# Mutating a minibinder against an Archangium histidine kinase domain

Our target is a histidine kinase dimerization/phospho-acceptor domain-containing protein from Archangium.

Target sequence: MVPTPPTPSLPGVPERLRHVLSSVLEEEGACVPAPVRERILEALDAQLSTLLQDEHARELERRRQFVSRLSHDLRNHLSAARMGAQMIVRCPENVERVLAFSGKILDGIERADRKIQEMLDAYRPQG

Starting binder: SRIASMLREILRTLARQLERVAEIEALLQEAEERLEEEEEEEEEEEEEEEEEEEEFIEFLREQLRMMKQQIRILIKLVRVLLRILRR

The predicted pose of the binder on its target:
Amino acid sequence: MVPTPPTPSLPGVPERLRHVLSSVLEEEGACVPAPVRERILEALDAQLSTLLQDEHARELERRRQFVSRLSHDLRNHLSAARMGAQMIVRCPENVERVLAFSGKILDGIERADRKIQEMLDAYRPQG
Amino acid sequence: SRIASMLREILRTLARQLERVAEIEALLQEAEERLEEEEEEEEEEEEEEEEEEEEFIEFLREQLRMMKQQIRILIKLVRVLLRILRR
Repeated sequence: MVPTPPTPSLPGVPERLRHVLSSVLEEEGACVPAPVRERILEALDAQLSTLLQDEHARELERRRQFVSRLSHDLRNHLSAARMGAQMIVRCPENVERVLAFSGKILDGIERADRKIQEMLDAYRPQG
Repeated sequence: SRIASMLREILRTLARQLERVAEIEALLQEAEERLEEEEEEEEEEEEEEEEEEEEFIEFLREQLRMMKQQIRILIKLVRVLLRILRR
């Protein structure tokens, strides 16, 4: 499974819900006393703040896990490529083996480069 | 020849990796400048936004380290292939 890149924050459902409820309370203002209306809005704000904080914390954890997985995969590739290069340097006389290991190292670097580009694209604003 | 073809592919890849290093270094410098500006403004920034920027900076630094090692590997391959070709 390919890890999900982090996404930028957008106004969420809690913020849109707060706007809708405030509009309804304004339309029904003659039926709801102002102190009761203020307490309803305060309770709504508290609940929405908690939901927004929880969603932000989950997004940070997803980003941390994504970076950790990517770094682990890239370190494993680099270790294998370093070992392959050492073998080529020590025993360069087998040309077929040198060509085969060189090709494998290039393929691995190309795969890593595509993953890095995907991550950079996900972090950059479009435009 | 097959060695010459492989050498050309390695040099092409090396050129691409050097361009990527420059791109990442520019992004890293921009991110570090943004973080310094937030600290200098003396207004409380949201702790969560600073943590996100620090994580992005660490991600860029890790990618830069890995790319520099990939470049060293490619340079070693170039030297071996040139040695074989000169024979």

Every structure and binding effect we discuss is computed, and none is measured.

## Contacts along the binder's helices

We begin with I10->S and I73->T. The binder's I10, on helix 1, rests on the target's L106, while I73, on helix 2, meets the target's A81 and R82. The pair is computed to be unfavorable. No reliable pose emerges, perhaps because small polar side chains cover these surfaces poorly.

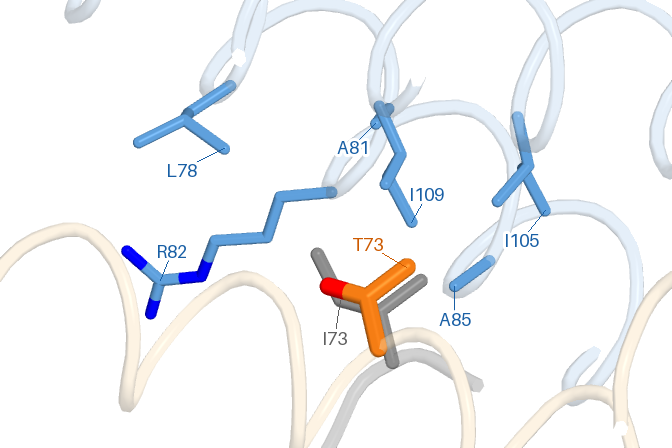
I73->T near the target's A81, R82 and I105, with the old side chain in gray, the new one in orange and target residues in blue. In every panel, a dashed line is a polar contact in that particular model; the text follows the consensus of the predictions, so the two can differ.

Next come Q69->K and V80->L, replacing residues that touch the target's L78 and its I88 and V89, respectively. This variant is a poorer predicted binder, with an uncertain placement. Lysine may be repelled by the target's nearby arginines, or leucine may crowd its site.

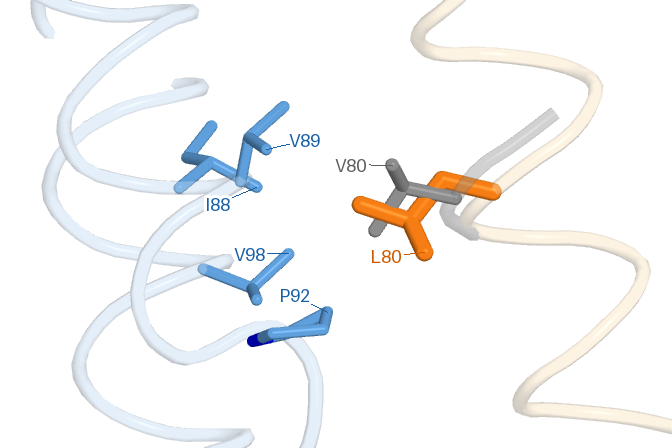
V80->L beside the target's I88, V89 and V98.

Now take R2->F and L74->I. The binder's R2 forms a salt bridge with the target's E96 and leans on L99; its L74 contacts the target's I109. The change is computed to be unfavorable. Without a dependable pose, we cannot tell whether the aromatic ring or the altered branching is responsible.

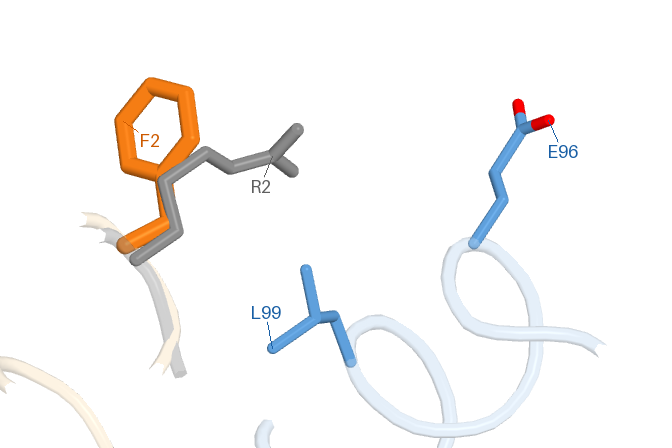
R2->F beside the target's E96 and L99.

L77->Q and I84->V alter helix 2, where L77 lies against the target's S102 and I105, and I84 against its V98. We get a poorer predicted binder that cannot be placed with confidence. Both mutations reduce hydrophobic surface, which plausibly weakens packing.

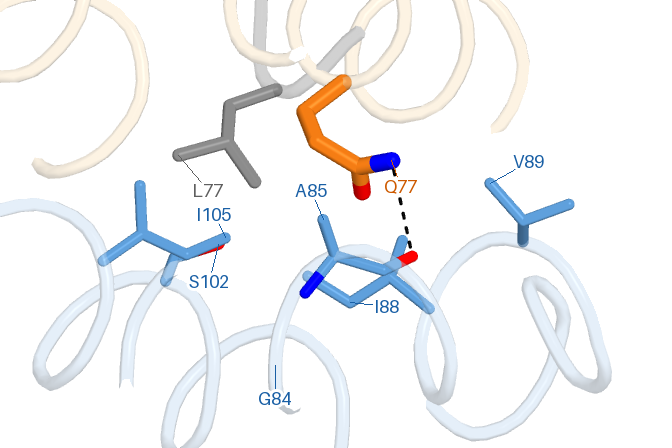
L77->Q among the target's A85, I88, S102 and I105.

## The start of helix 2 and the face of helix 1

In E51->A and F56->M, the binder's glutamate only grazes the target's L60, and its phenylalanine sits against the target's Y123. Predicted binding is essentially unchanged, so we keep the starting design. Alanine makes no lasting contact, but methionine still reaches Y123, suggesting that a ring is dispensable here.

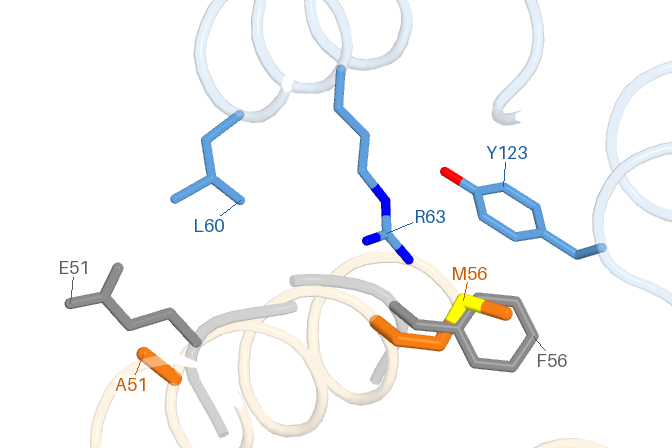
F56->M and E51->A with the target's L60, R63 and Y123.

The following step combines M6->Q and E52->Q. M6 covers the target's L99 and S102, while E52 hydrogen-bonds to the target's H56 and lies along L60. Together they are computed to be unfavorable, and the pose becomes unreliable. An amide may be too polar beside L99, though removing the charge at position 52 could also matter.

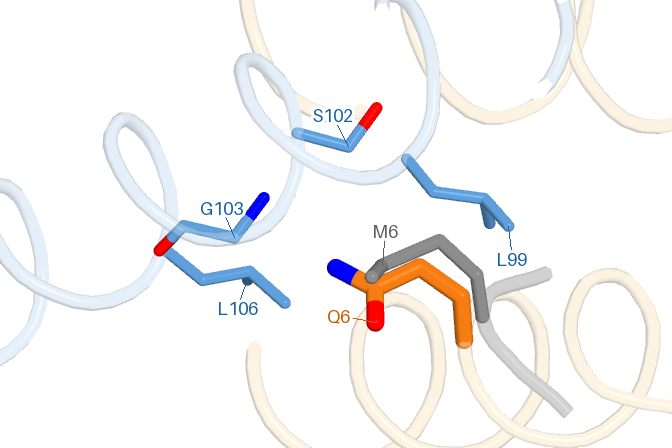
M6->Q facing the target's L99, S102 and L106.

I10->W and Q17->Y both fall on helix 1, where I10 contacts the target's L106 and Q17 brushes its I109 and D113. The result is a poorer predicted binder, again without a trustworthy pose. Position 10 may need a medium-sized hydrophobic residue, although neither serine nor tryptophan is tested alone.

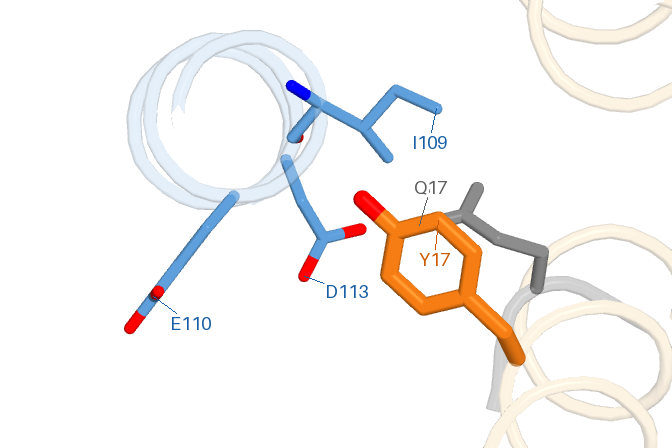
Q17->Y, overlaid on the earlier design's pose, near the target's I109, E110 and D113.

## The ends and edges of the interface

Consider L27->Y and I84->L. L27 makes only glancing contact with the target's L120 and R124, and I84 touches its V98. This pair is computed to be favorable and becomes the running best. The tyrosine reaches the target's P125, and the leucine spans its V95 and V98. The binder's V80 also trades the target's V89 for V98. Better coverage at either end could explain the gain.

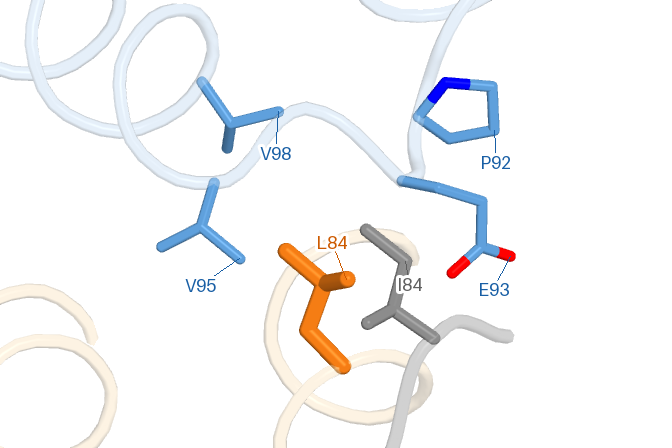
I84->L beside the target's P92, E93, V95 and V98.

On that background we try R20->T and E62->S. R20 makes a salt bridge with the target's D113 and a hydrogen bond with Q117; E62 pairs with the target's R75. The variant is a poorer predicted binder than the running best. Threonine still hydrogen-bonds to D113 and Q117, but serine has no stable partner. The lost salt bridges are a likely cause.

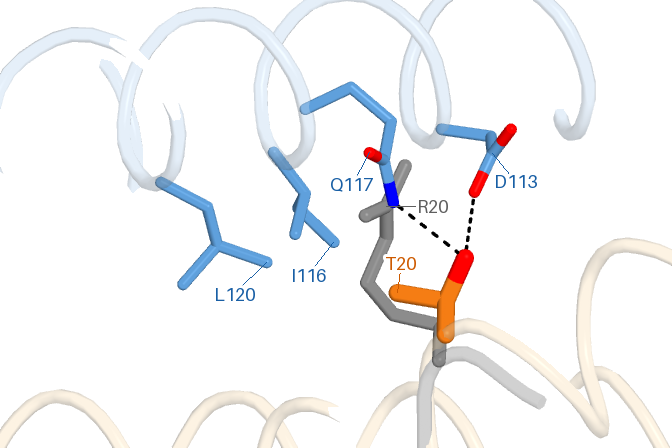
R20->T with the target's D113, I116 and Q117.

## Around the target's A85, I88 and V89

We turn to E23->Q and K76->F. E23 forms a salt bridge with the target's R124, whereas K76 has no consistent contact. The combination is computed to be strongly favorable, and we carry both mutations forward in the running best. Glutamine only skims the target, but phenylalanine settles onto its A85, I88 and V89. Covering that hydrophobic patch probably helps, though we cannot separate the two effects.

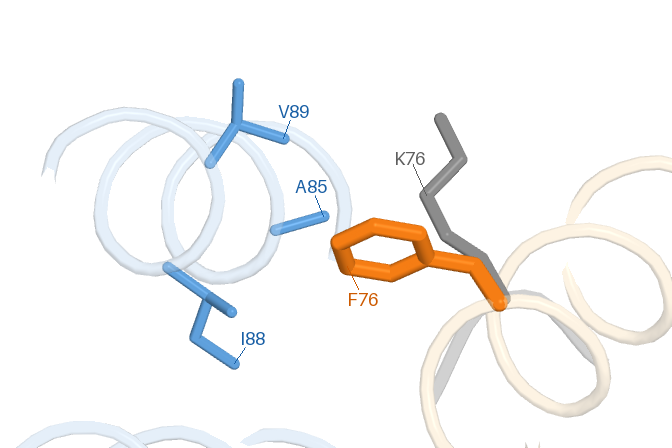
K76->F at the target's A85, I88 and V89.

Next, E48->Q replaces a residue touching the target's L60, and F76->N replaces the ring on the A85, I88 and V89 patch. This makes a poorer predicted binder. Neither new side chain holds a contact, consistent with the patch preferring a nonpolar partner.

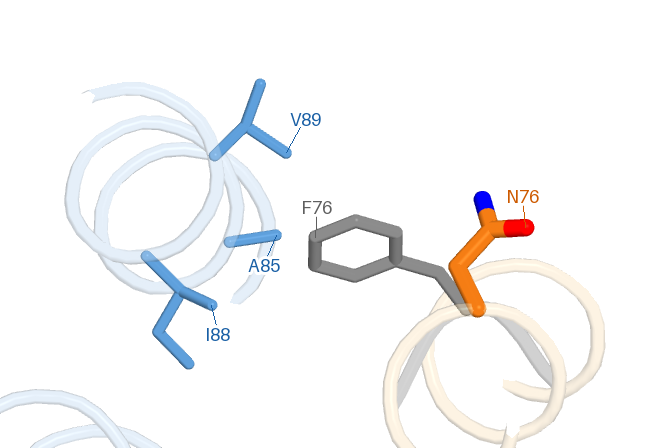
F76->N at the target's A85, I88 and V89.

What about R16->W with F76->W? R16 now scarcely reaches the target's D113, while F76 covers that same patch. The step gives a much poorer predicted binder. One tryptophan lies against D113 and the other retains the patch contacts, but the binder's V80 loses the target's I88. The larger ring may disturb neighboring packing, or tryptophan may suit the acidic D113 poorly.

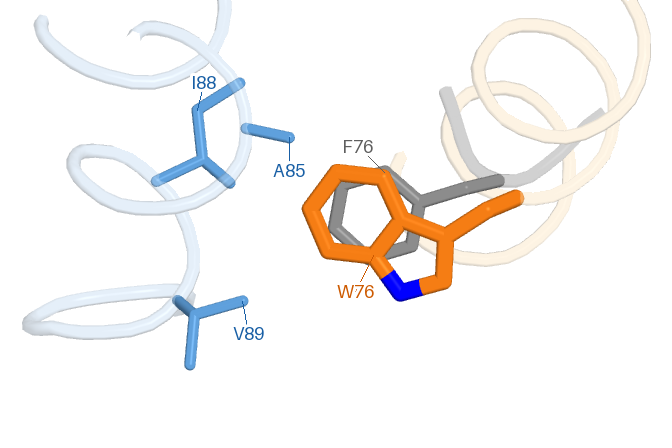
F76->W against the target's A85, I88 and V89.

## Around the target's V67 and M119

E30->Y changes a binder residue with no regular target contact, and F59->N changes one nestled among the target's V67, L70, S71 and M119. The computed effect is about neutral, and neither is kept. Tyrosine stays unengaged, and asparagine retains only V67. New salt bridges, from the binder's R16 and E53 to the target's D113 and R63 respectively, may offset the lost packing.

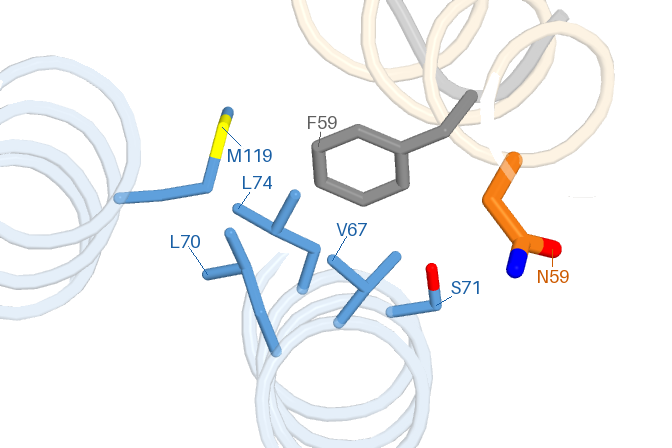
F59->N among the target's V67, L70, S71 and M119.

Now we try M6->Y, where methionine meets the target's L99 and S102, with F59->Y in the site we just saw. These mutations are computed to be strongly unfavorable. The binder's Y6 adds contact with the target's G103, its Y59 loses the target's S71, and its Q17 loses a hydrogen bond to the target's D113. Extra bulk may be the trouble, but these modest contact changes do not explain so large a drop.

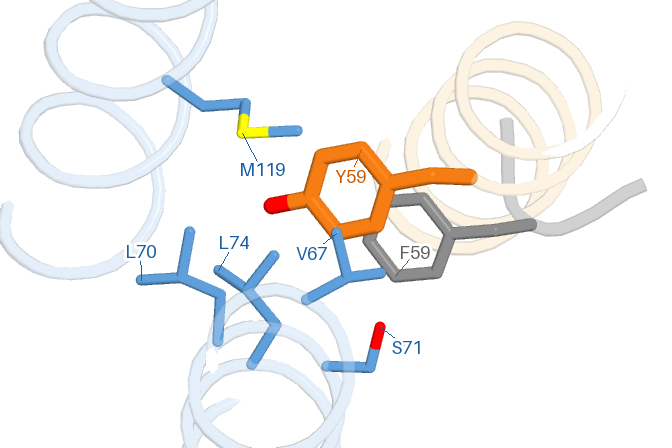
F59->Y among the target's V67, L70, S71 and M119.

I24->K and Q63->F replace an isoleucine lightly touching the target's I116 and L120 and a glutamine resting on its L74. Here we have a much poorer predicted binder, with no convincing pose. A charge beside hydrophobic residues could be costly, as could a bulky ring at position 63.

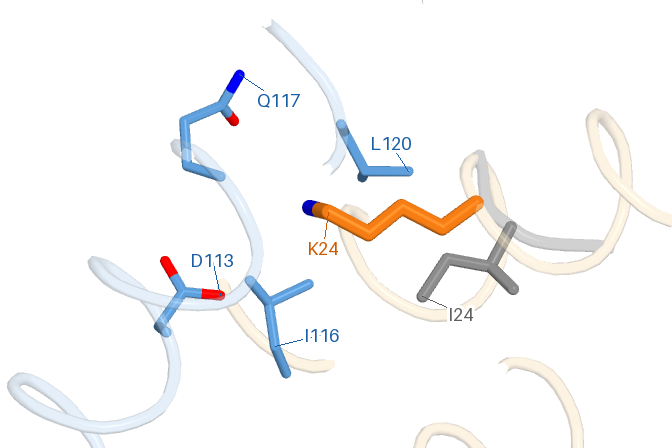
I24->K, overlaid on the earlier design's pose, near the target's I116 and L120.

## Across the binding face

Take R2->M with F76->L. R2 engages the target's E96 and L99, and F76 its A85, I88 and V89. Predicted binding hardly moves, and the running best stands. Methionine keeps L99 without the salt bridge, and leucine touches just V89. That bridge seems dispensable, and a smaller hydrophobic residue may suffice at position 76.

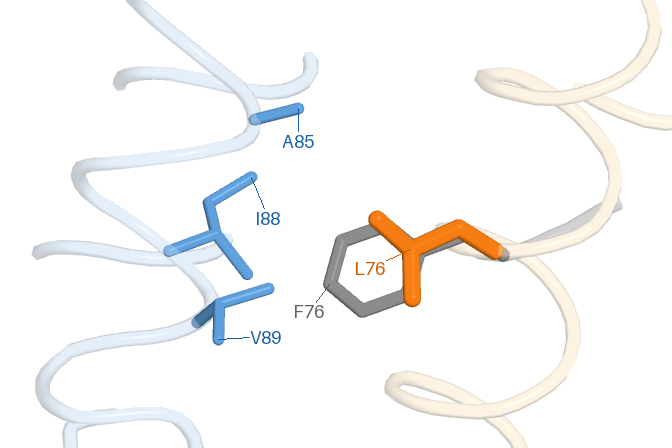
F76->L at the target's A85, I88 and V89.

With I24->E and L81->V, the old residues make only faint contacts: I24 with the target's I116 and L120, and L81 with its V98 and L99. The pair is computed to be highly unfavorable, and its placement is uncertain. Either charge at position 24 accompanies a large loss, so this position may need to stay hydrophobic, although the partner mutations could be responsible.

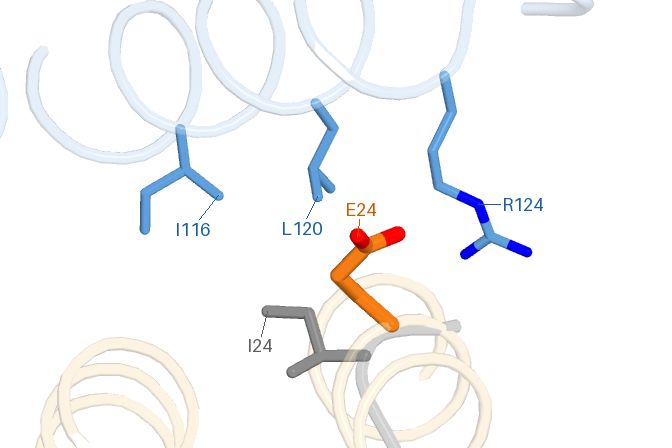
I24->E, overlaid on the earlier design's pose, near the target's I116, L120 and R124.

E55->F and F56->L change neighbors on helix 2. E55 forms a salt bridge with the target's R64, and F56 lies on its M119 and Y123. The step is computed to be roughly neutral and is not adopted. The new phenylalanine covers R64 and V67, while leucine keeps Y123, so added packing may balance what is lost.

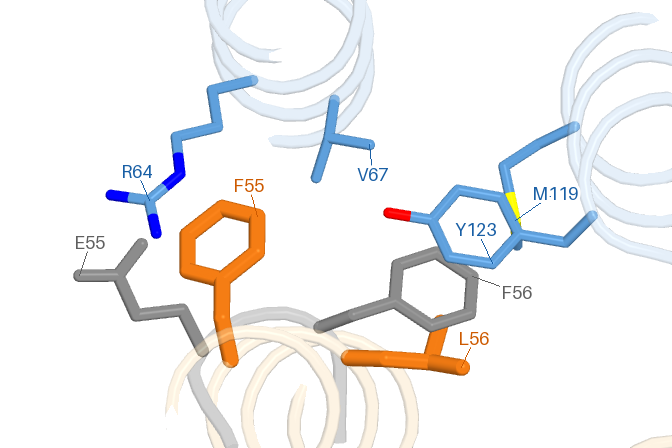
E55->F and F56->L with the target's R64, V67, M119 and Y123.

## The whole interface

The best design overall carries E23->Q, L27->Y, K76->F and I84->L. It is a far better predicted binder than the start, with a confidently modelled interface in which Y27 rests on the target's R124.

Final binder: SRIASMLREILRTLARQLERVAQIEAYLQEAEERLEEEEEEEEEEEEEEEEEEEEFIEFLREQLRMMKQQIRILIFLVRVLLRLLRR

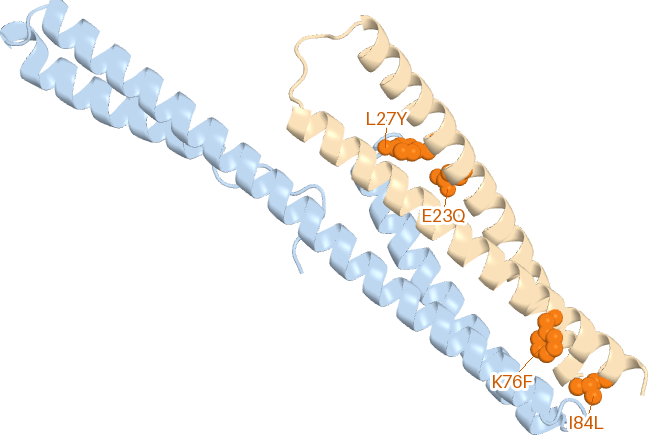
The final complex, with the target in pale blue, the binder in pale orange and the mutated side chains as orange spheres.

So what does this target want? With the caution that every mutation comes paired, the predictions favor hydrophobic coverage along both binder helices. That means phenylalanine or leucine at 76 over the target's A85, I88 and V89 patch, leucine at 84 against its V95 and V98, and tyrosine at 27. They also favor retaining the binder's M6, I10, I24, I73, L74, L77 and V80.

Among polar contacts, the predictions favor the binder's R20 facing the target's D113 and its E62 facing the target's R75. The salt bridges from binder positions 2, 23 and 55 appear replaceable, and position 56 accepts methionine or leucine. They argue against charge at 24, polar residues at 6, 10, 73, 76 and 77, and oversized rings such as tryptophan at 10 or 76 and tyrosine at 6 or 59.